The surface this nanobody covers is a short helical stretch and the loops beside it, where methionine, leucine, isoleucine and proline side chains lie among a few charged ones. It belongs to the UPF0434 protein Rumeso_03761 from Alphaproteobacteria. All structures and effects on binding described here are computed, not measured.

Target sequence: MTDETATPEPEAADRAPSTPGFDPRMLEALVCPQTHGVLLYDAERQELVSRAAHLAYPIRDGIPIMLASEARALD

Starting nanobody: QLQLVESGGGLVQAGGSLRLSCTASGSAYLMGWFRQGPGKEREFVAVINVDYGIKYYVDSVKGRFTISRDNAKNTLYLQMNSLKSEDTAVYYCAAISGARLRFDYWGKGTRVTVSS

Predicted complex (target, then binder):
Amino acid sequence: MTDETATPEPEAADRAPSTPGFDPRMLEALVCPQTHGVLLYDAERQELVSRAAHLAYPIRDGIPIMLASEARALD
Amino acid sequence: QLQLVESGGGLVQAGGSLRLSCTASGSAYLMGWFRQGPGKEREFVAVINVDYGIKYYVDSVKGRFTISRDNAKNTLYLQMNSLKSEDTAVYYCAAISGARLRFDYWGKGTRVTVSS
Repeated sequence: MTDETATPEPEAADRAPSTPGFDPRMLEALVCPQTHGVLLYDAERQELVSRAAHLAYPIRDGIPIMLASEARALD
Repeated sequence: QLQLVESGGGLVQAGGSLRLSCTASGSAYLMGWFRQGPGKEREFVAVINVDYGIKYYVDSVKGRFTISRDNAKNTLYLQMNSLKSEDTAVYYCAAISGARLRFDYWGKGTRVTVSS
């Protein structure tokens, strides 16, 4: 009798409905944390771009991360 | 830790007005209002940038609702005019205070019922 008990199923996480992610319509209320200037939404890259700071802040899982240490430097 | 306490909900006839208040125990980057109607998902209503006063509204409330803030009282307001039955919901005050722009701080909500 061979009982192959052991491949753990990847547990399908019982995902509670998440908090809604970033709504791009709220962009109008945001300012760059470094320059306090306008931000531009780049939907393809999922970034908020501060041209004055030369930074693009990432949006991860619908949540903008407004930290220079996480941002992509612009040329 | 940011604490948010709402008040001002109640029963009102369609076409009427209410003003909601939310007192905050500390500072935030954005403050806003969300609502959850019966059998519906929670939805965004309005937001204000605390330092700059820049405001944004969902289209369904533009021209009827006004978000504002009294900095001296550390209090957020939502003036709701021309109320419709579709505005019936529990209204939540919410805030963002960190670099991750997620609403992490929520009040317990205040109920608004608009009767026809």

Residues are numbered sequentially along each chain, not by an antibody scheme. At the start, binder Phe44, Val47, Tyr56 and Phe103 gather around target Met26 on the helix, while binder residues 99 to 102 run along the target loop from Ile63 to Leu67. Each candidate is made from the best design so far, the incumbent, and compared with it.

The first candidate carries L101G, and predicted affinity falls sharply. Binder Leu101 rests against target Leu30, Pro64 and Met66, and its backbone hydrogen-bonds to that of Pro64. With glycine there, the binder cannot be placed on the target with confidence. The swap probably removes a hydrophobic anchor and loosens the loop that holds it.

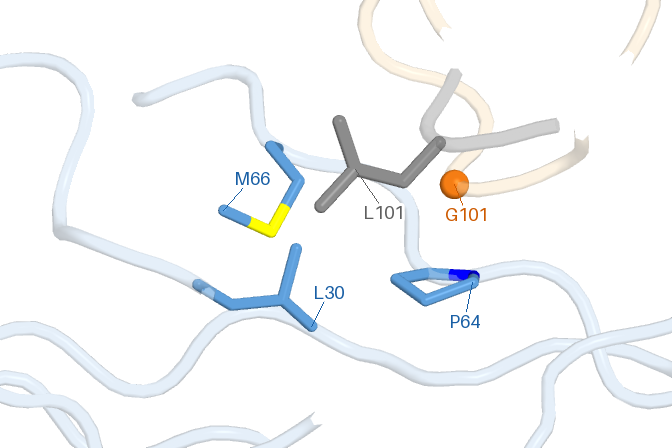
L101G is shown beside target Leu30, Pro64 and Met66, with the old side chain in gray, the new residue in orange and the target's residues in blue. Here and below, any dashes link polar atoms that lie close in one sampled model; some don't hold up in repeat predictions, and the text doesn't count them.

With L101F at the same position, the modelled interaction gets much weaker. Again no reliable pose emerges, so there are no new contacts to inspect. Phenylalanine is hydrophobic too, which suggests that the site also cares about shape and that a broad, rigid ring fits less well than leucine.

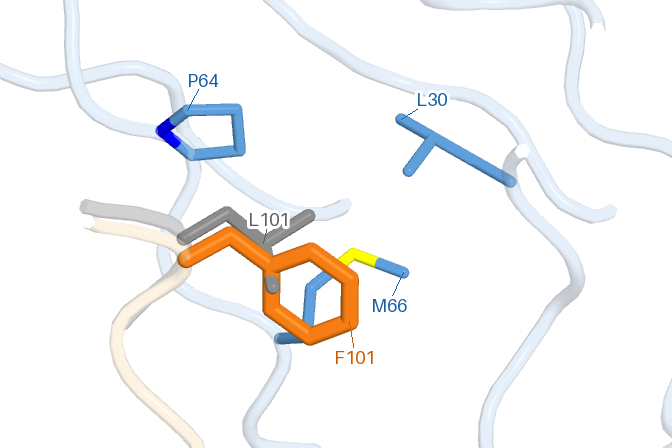
The L101F variant is laid onto the earlier design's pose, next to target Leu30, Pro64 and Met66.

The swap Y56S is computed to be favorable. Binder Tyr56 lies against target Arg25 and Met26, whereas the serine hydrogen-bonds to the backbone of Arg25, and binder Phe44 now reaches that arginine as well. A small polar side chain may let this face of the nanobody settle closer to the helix. This candidate becomes the incumbent.

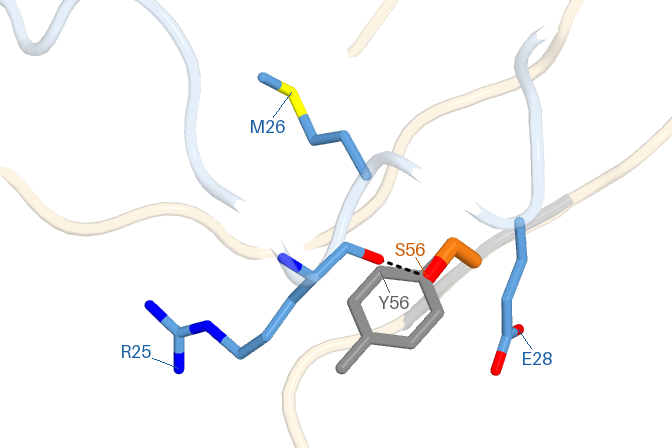
Y56S is shown with target Arg25, Met26 and Glu28, the old binder laid onto the new pose.

R100V leaves predicted affinity about where it was. The pose shifts, but valine leans on target Ile65 just as binder Arg100 does. That contact seems to need only some nonpolar surface, which either the arginine's stem or a valine can supply. The incumbent keeps its arginine.

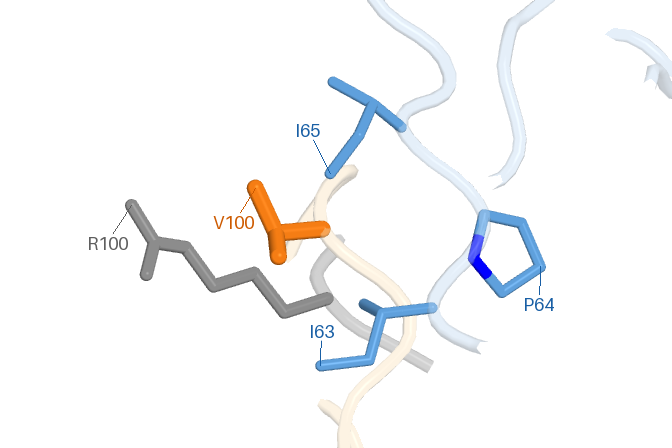
R100V appears alongside target Ile63, Pro64 and Ile65.

Y29V and D104M come together in the next candidate, and the modelled interaction gets far weaker. Binder Tyr29 touches target Leu30 and hydrogen-bonds to the backbone of target Val31, while Val29 holds no lasting contact. Position 104 has none as either aspartate or methionine. The binder moves, bringing its Phe34 onto target Met26 and breaking the backbone bond between its Leu101 and target Pro64. This candidate alone cannot show which swap is responsible.

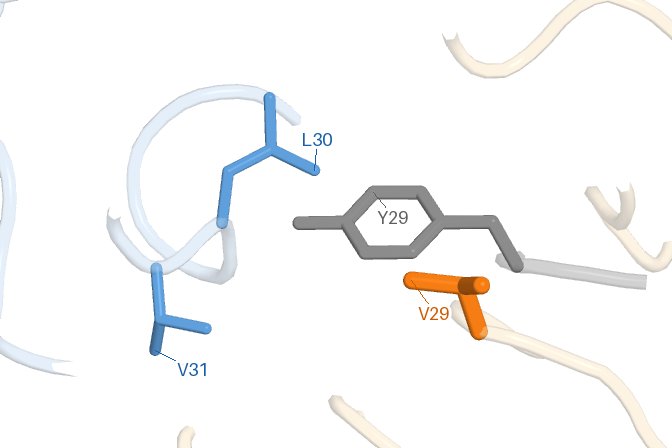
Y29V is drawn with target Leu30 and Val31.

Pairing A99G with L101G is computed to be strongly unfavorable. In the incumbent, binder Ala99 forms a backbone hydrogen bond with target Met66 and sits against Met66 and Leu67, complementing the hold of Leu101 on target Leu30, Pro64 and Met66. The double glycine has no dependable placement. Since L101G already had that effect alone, the cost of A99G remains unknown.

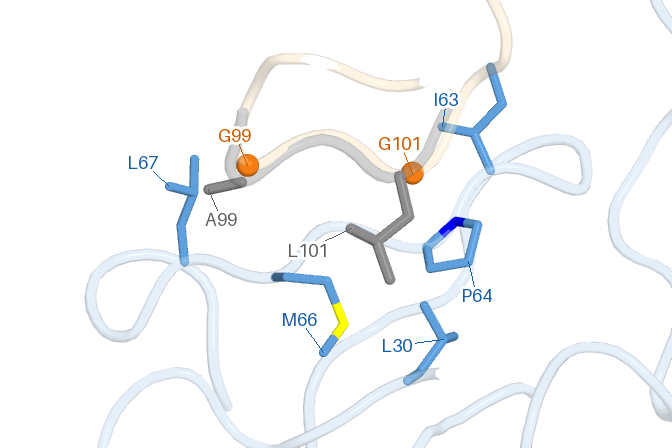
A99G and L101G are shown near target Leu30, Ile63, Pro64, Met66 and Leu67.

Under F103S, predicted affinity falls. The ring of binder Phe103 lies on target Met26; serine instead touches target Gly21 and hydrogen-bonds to its backbone. The new bond apparently does not repay the lost nonpolar cover on the methionine, perhaps because water could satisfy those polar groups just as well.

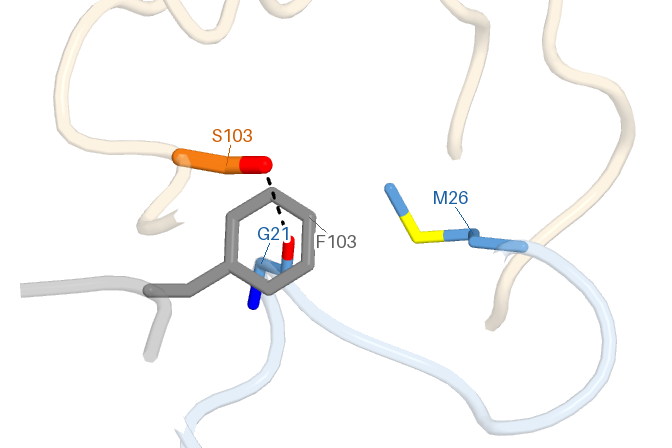
F103S is shown with target Gly21 and Met26.

A candidate combining S56R and R100Y makes the modelled interaction weaker. Binder Arg56 gives up serine's bond to the backbone of target Arg25, lying instead against Arg25 and Glu28 and forming a salt bridge with the latter. Tyr100 stays on target Ile65. Elsewhere, binder Asp59 forms a salt bridge with target Arg25, binder Phe34 meets target Met26 and binder Phe103 meets target Phe22, but binder Phe44 leaves Arg25. Added contacts, even charged ones, need not improve a prediction, and the loss cannot be assigned to either swap.

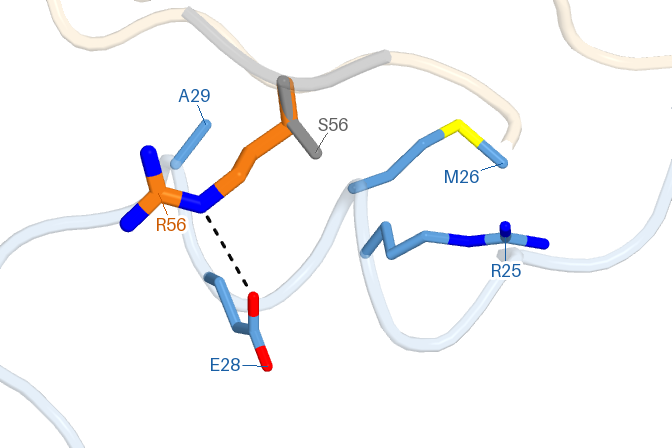
S56R is drawn beside target Arg25, Met26, Glu28 and Ala29.

When S56W and L101M are made together, predicted affinity falls. Binder Met101 keeps leucine's contacts with target Leu30, Pro64 and Met66, including the backbone bond. Trp56 rests on target Arg25 and Glu28 without serine's hydrogen bond, and binder Phe44 again loses Arg25. Bulk at position 56 is a plausible cause, consistent with the tyrosine and arginine versions, though the methionine may contribute.

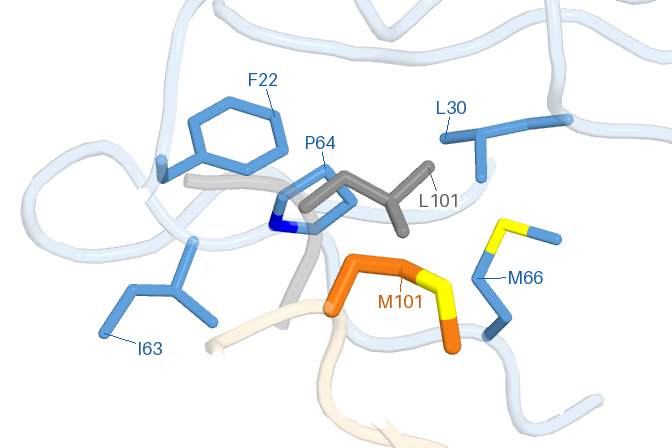
L101M appears among target Phe22, Leu30, Ile63, Pro64 and Met66.

Y29V returns alongside S97Q, and the modelled interaction gets stronger. Valine again gives up the tyrosine's contacts with target Leu30 and Val31, and neither serine nor glutamine at binder position 97 touches the target consistently, so the contacts do not explain the gain. Both swaps pass into the incumbent. Tyr29 is evidently dispensable in this setting, which casts suspicion on D104M in the earlier pair.

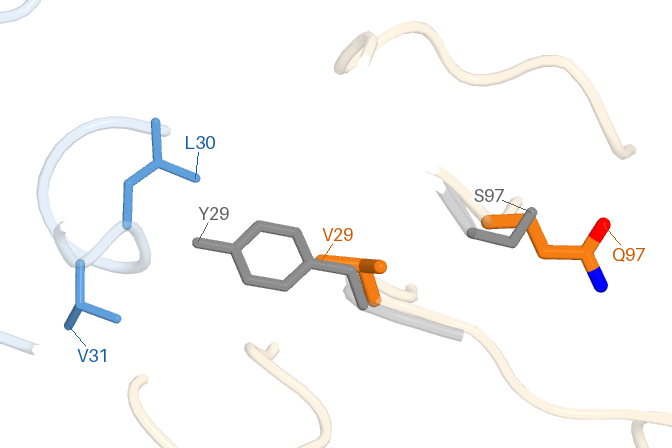
Y29V and S97Q are shown with target Leu30 and Val31.

The next swap, V47A, is computed to be highly unfavorable. Binder Val47 presses on target Met26, whereas alanine only grazes target Ala29. New contacts appear, with binder Leu30 on target Ala29, binder Phe44 on target Asp23 and binder Ser56 on target Glu28, but they do not compensate. Trimming the valine likely leaves a gap in the hydrophobic wall around Met26.

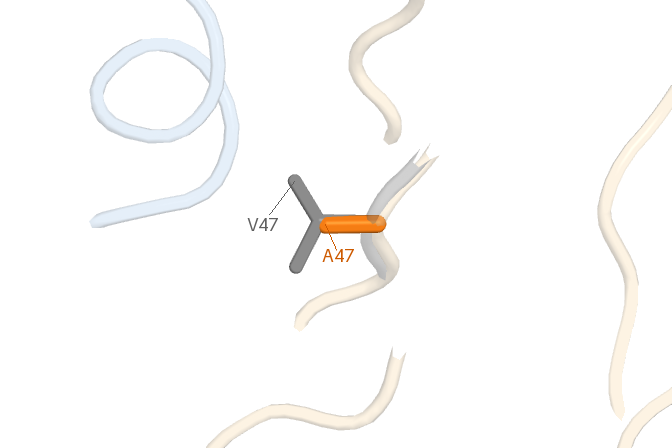
V47A is shown with the old binder laid onto the new pose and no target residue near enough to draw.

With D104L, predicted affinity falls steeply. Neither side chain is in regular contact with the target, yet the pose changes and binder Arg100 picks up a salt bridge with target Glu70. Direct contacts do not account for the loss. Both candidates with a hydrophobic residue at 104 shift the pose, so the aspartate may help maintain the shape of the binding loop just before it.

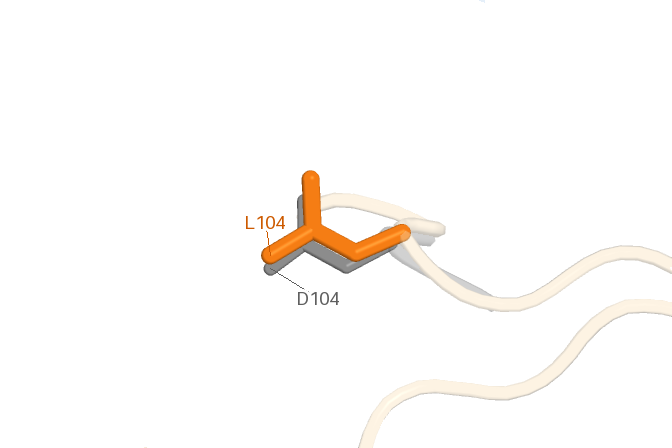
D104L is shown with the old binder laid onto the new pose, too far from the target for any of its residues to appear.

Reversing a charge with R102D weakens the modelled interaction. Aspartate still touches target Ile63, as binder Arg102 does, and binder Arg100 now touches it too, so no lost contact explains the result. One possibility is that a short carboxylate is a poorer neighbor for isoleucine than arginine's long aliphatic stem.

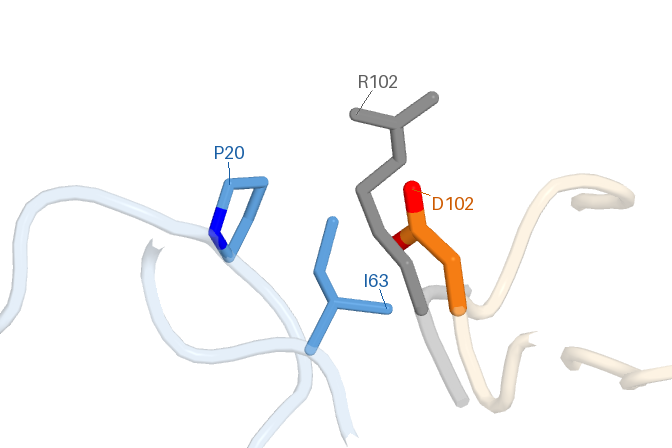
R102D is drawn near target Pro20 and Ile63.

I54L exchanges one isomer for another, and predicted affinity rises. Both side chains sit on target Ala29. With leucine, binder Phe34 and Trp106 gain contact with target Pro20, while binder Ser56 loses a hydrogen bond it had been making to target Glu28. Moving the side-chain branch may let the nanobody seat itself a little differently and reach the proline. The swap is carried forward.

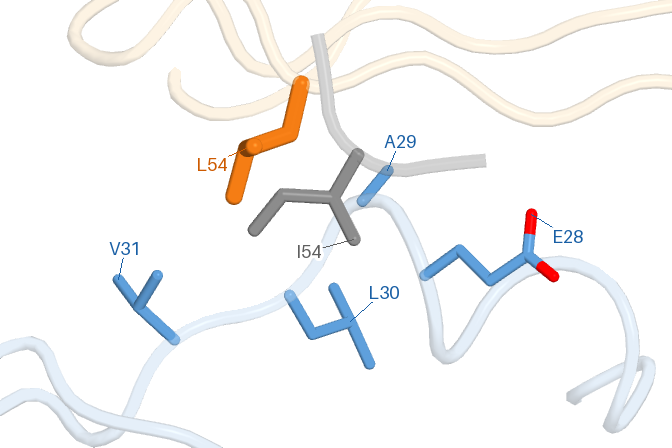
I54L appears beside target Glu28, Ala29, Leu30 and Val31.

L101F, now made on this incumbent, is computed to be unfavorable. This time there is a pose to examine: the ring keeps leucine's contacts with target Leu30, Pro64 and Met66, the backbone bond survives, and binder Phe34 gains target Met26. The penalty is milder than on the starting design, but leucine wins in both settings, presumably through a better fit to the same neighbors.

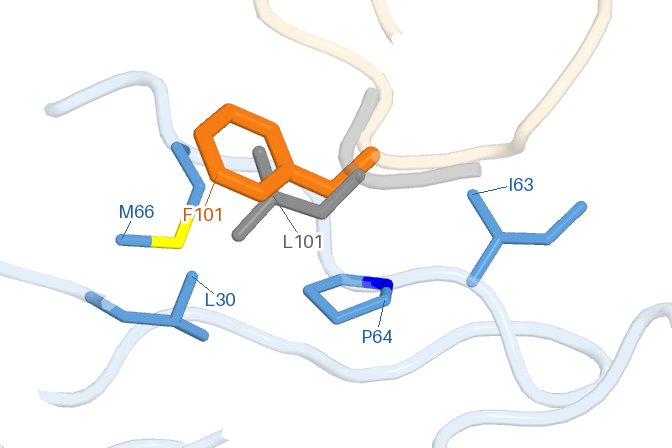
L101F is shown among target Leu30, Ile63, Pro64 and Met66.

Repeating R100V on the same incumbent leaves the modelled interaction essentially unchanged. Valine takes over the contact with target Ile65, and binder Phe34 comes onto target Met26. As before, the positive charge at position 100 seems to add little, and the swap is not kept.

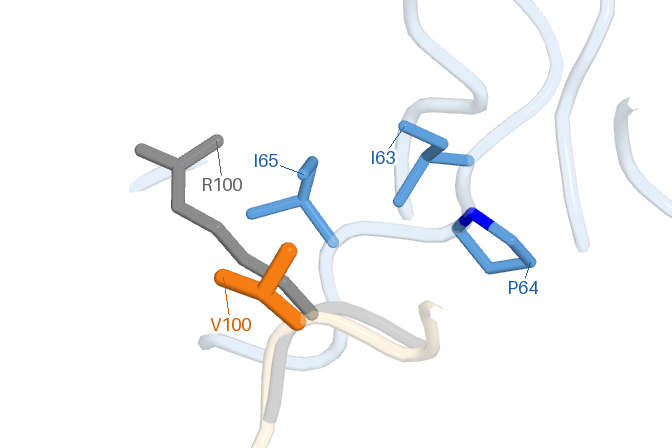
R100V is drawn next to target Ile63, Pro64 and Ile65.

The best design overall is the incumbent carrying Y29V, I54L, Y56S and S97Q. Its predicted affinity is far above that of the starting nanobody, and its interface is modelled with confidence.

Final nanobody: QLQLVESGGGLVQAGGSLRLSCTASGSAVLMGWFRQGPGKEREFVAVINVDYGLKSYVDSVKGRFTISRDNAKNTLYLQMNSLKSEDTAVYYCAAIQGARLRFDYWGKGTRVTVSS

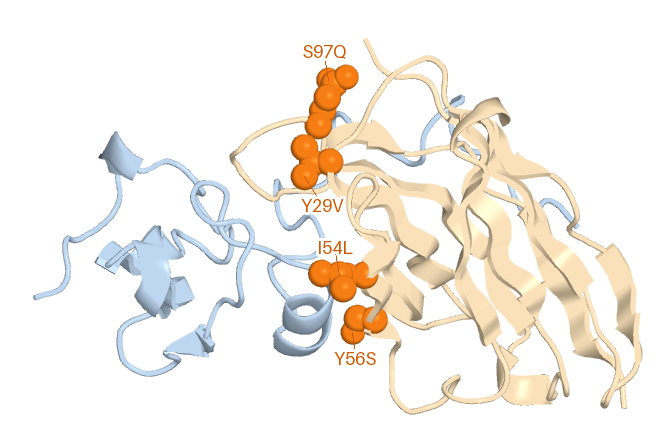
The whole final complex is shown with the target in pale blue, the binder in pale orange and the side chains that differ from the start as orange spheres.

Against this target, the predictions favor a binder that combines hydrophobic cover of the helix with backbone pairing along the neighboring loop. Binder Phe44, Val47 and Phe103 surround target Met26, and smaller replacements at 47 or 103 are disfavored. Binder Ala99 and Leu101 pair with the backbone of target Met66 and Pro64, and leucine is preferred at 101 over both glycine and phenylalanine. Binder Asn49 and Tyr52 hydrogen-bond to target Ala29 and His36 respectively, though no swap tests their importance.

Along the helix, the predictions favor a small hydrogen-bonding serine at binder position 56, next to target Arg25, and leucine at 54, over target Ala29. Binder Val29 and Gln97 are supported only as a pair. Position 100 accepts arginine or valine, 102 does better with arginine than aspartate, and 104 is best left as aspartate despite making no stable contact with the target. The changes to avoid, on these predictions, are bulk at 56, a hydrophobic residue at 104, and any trade of snug nonpolar packing around target Met26 for a polar contact.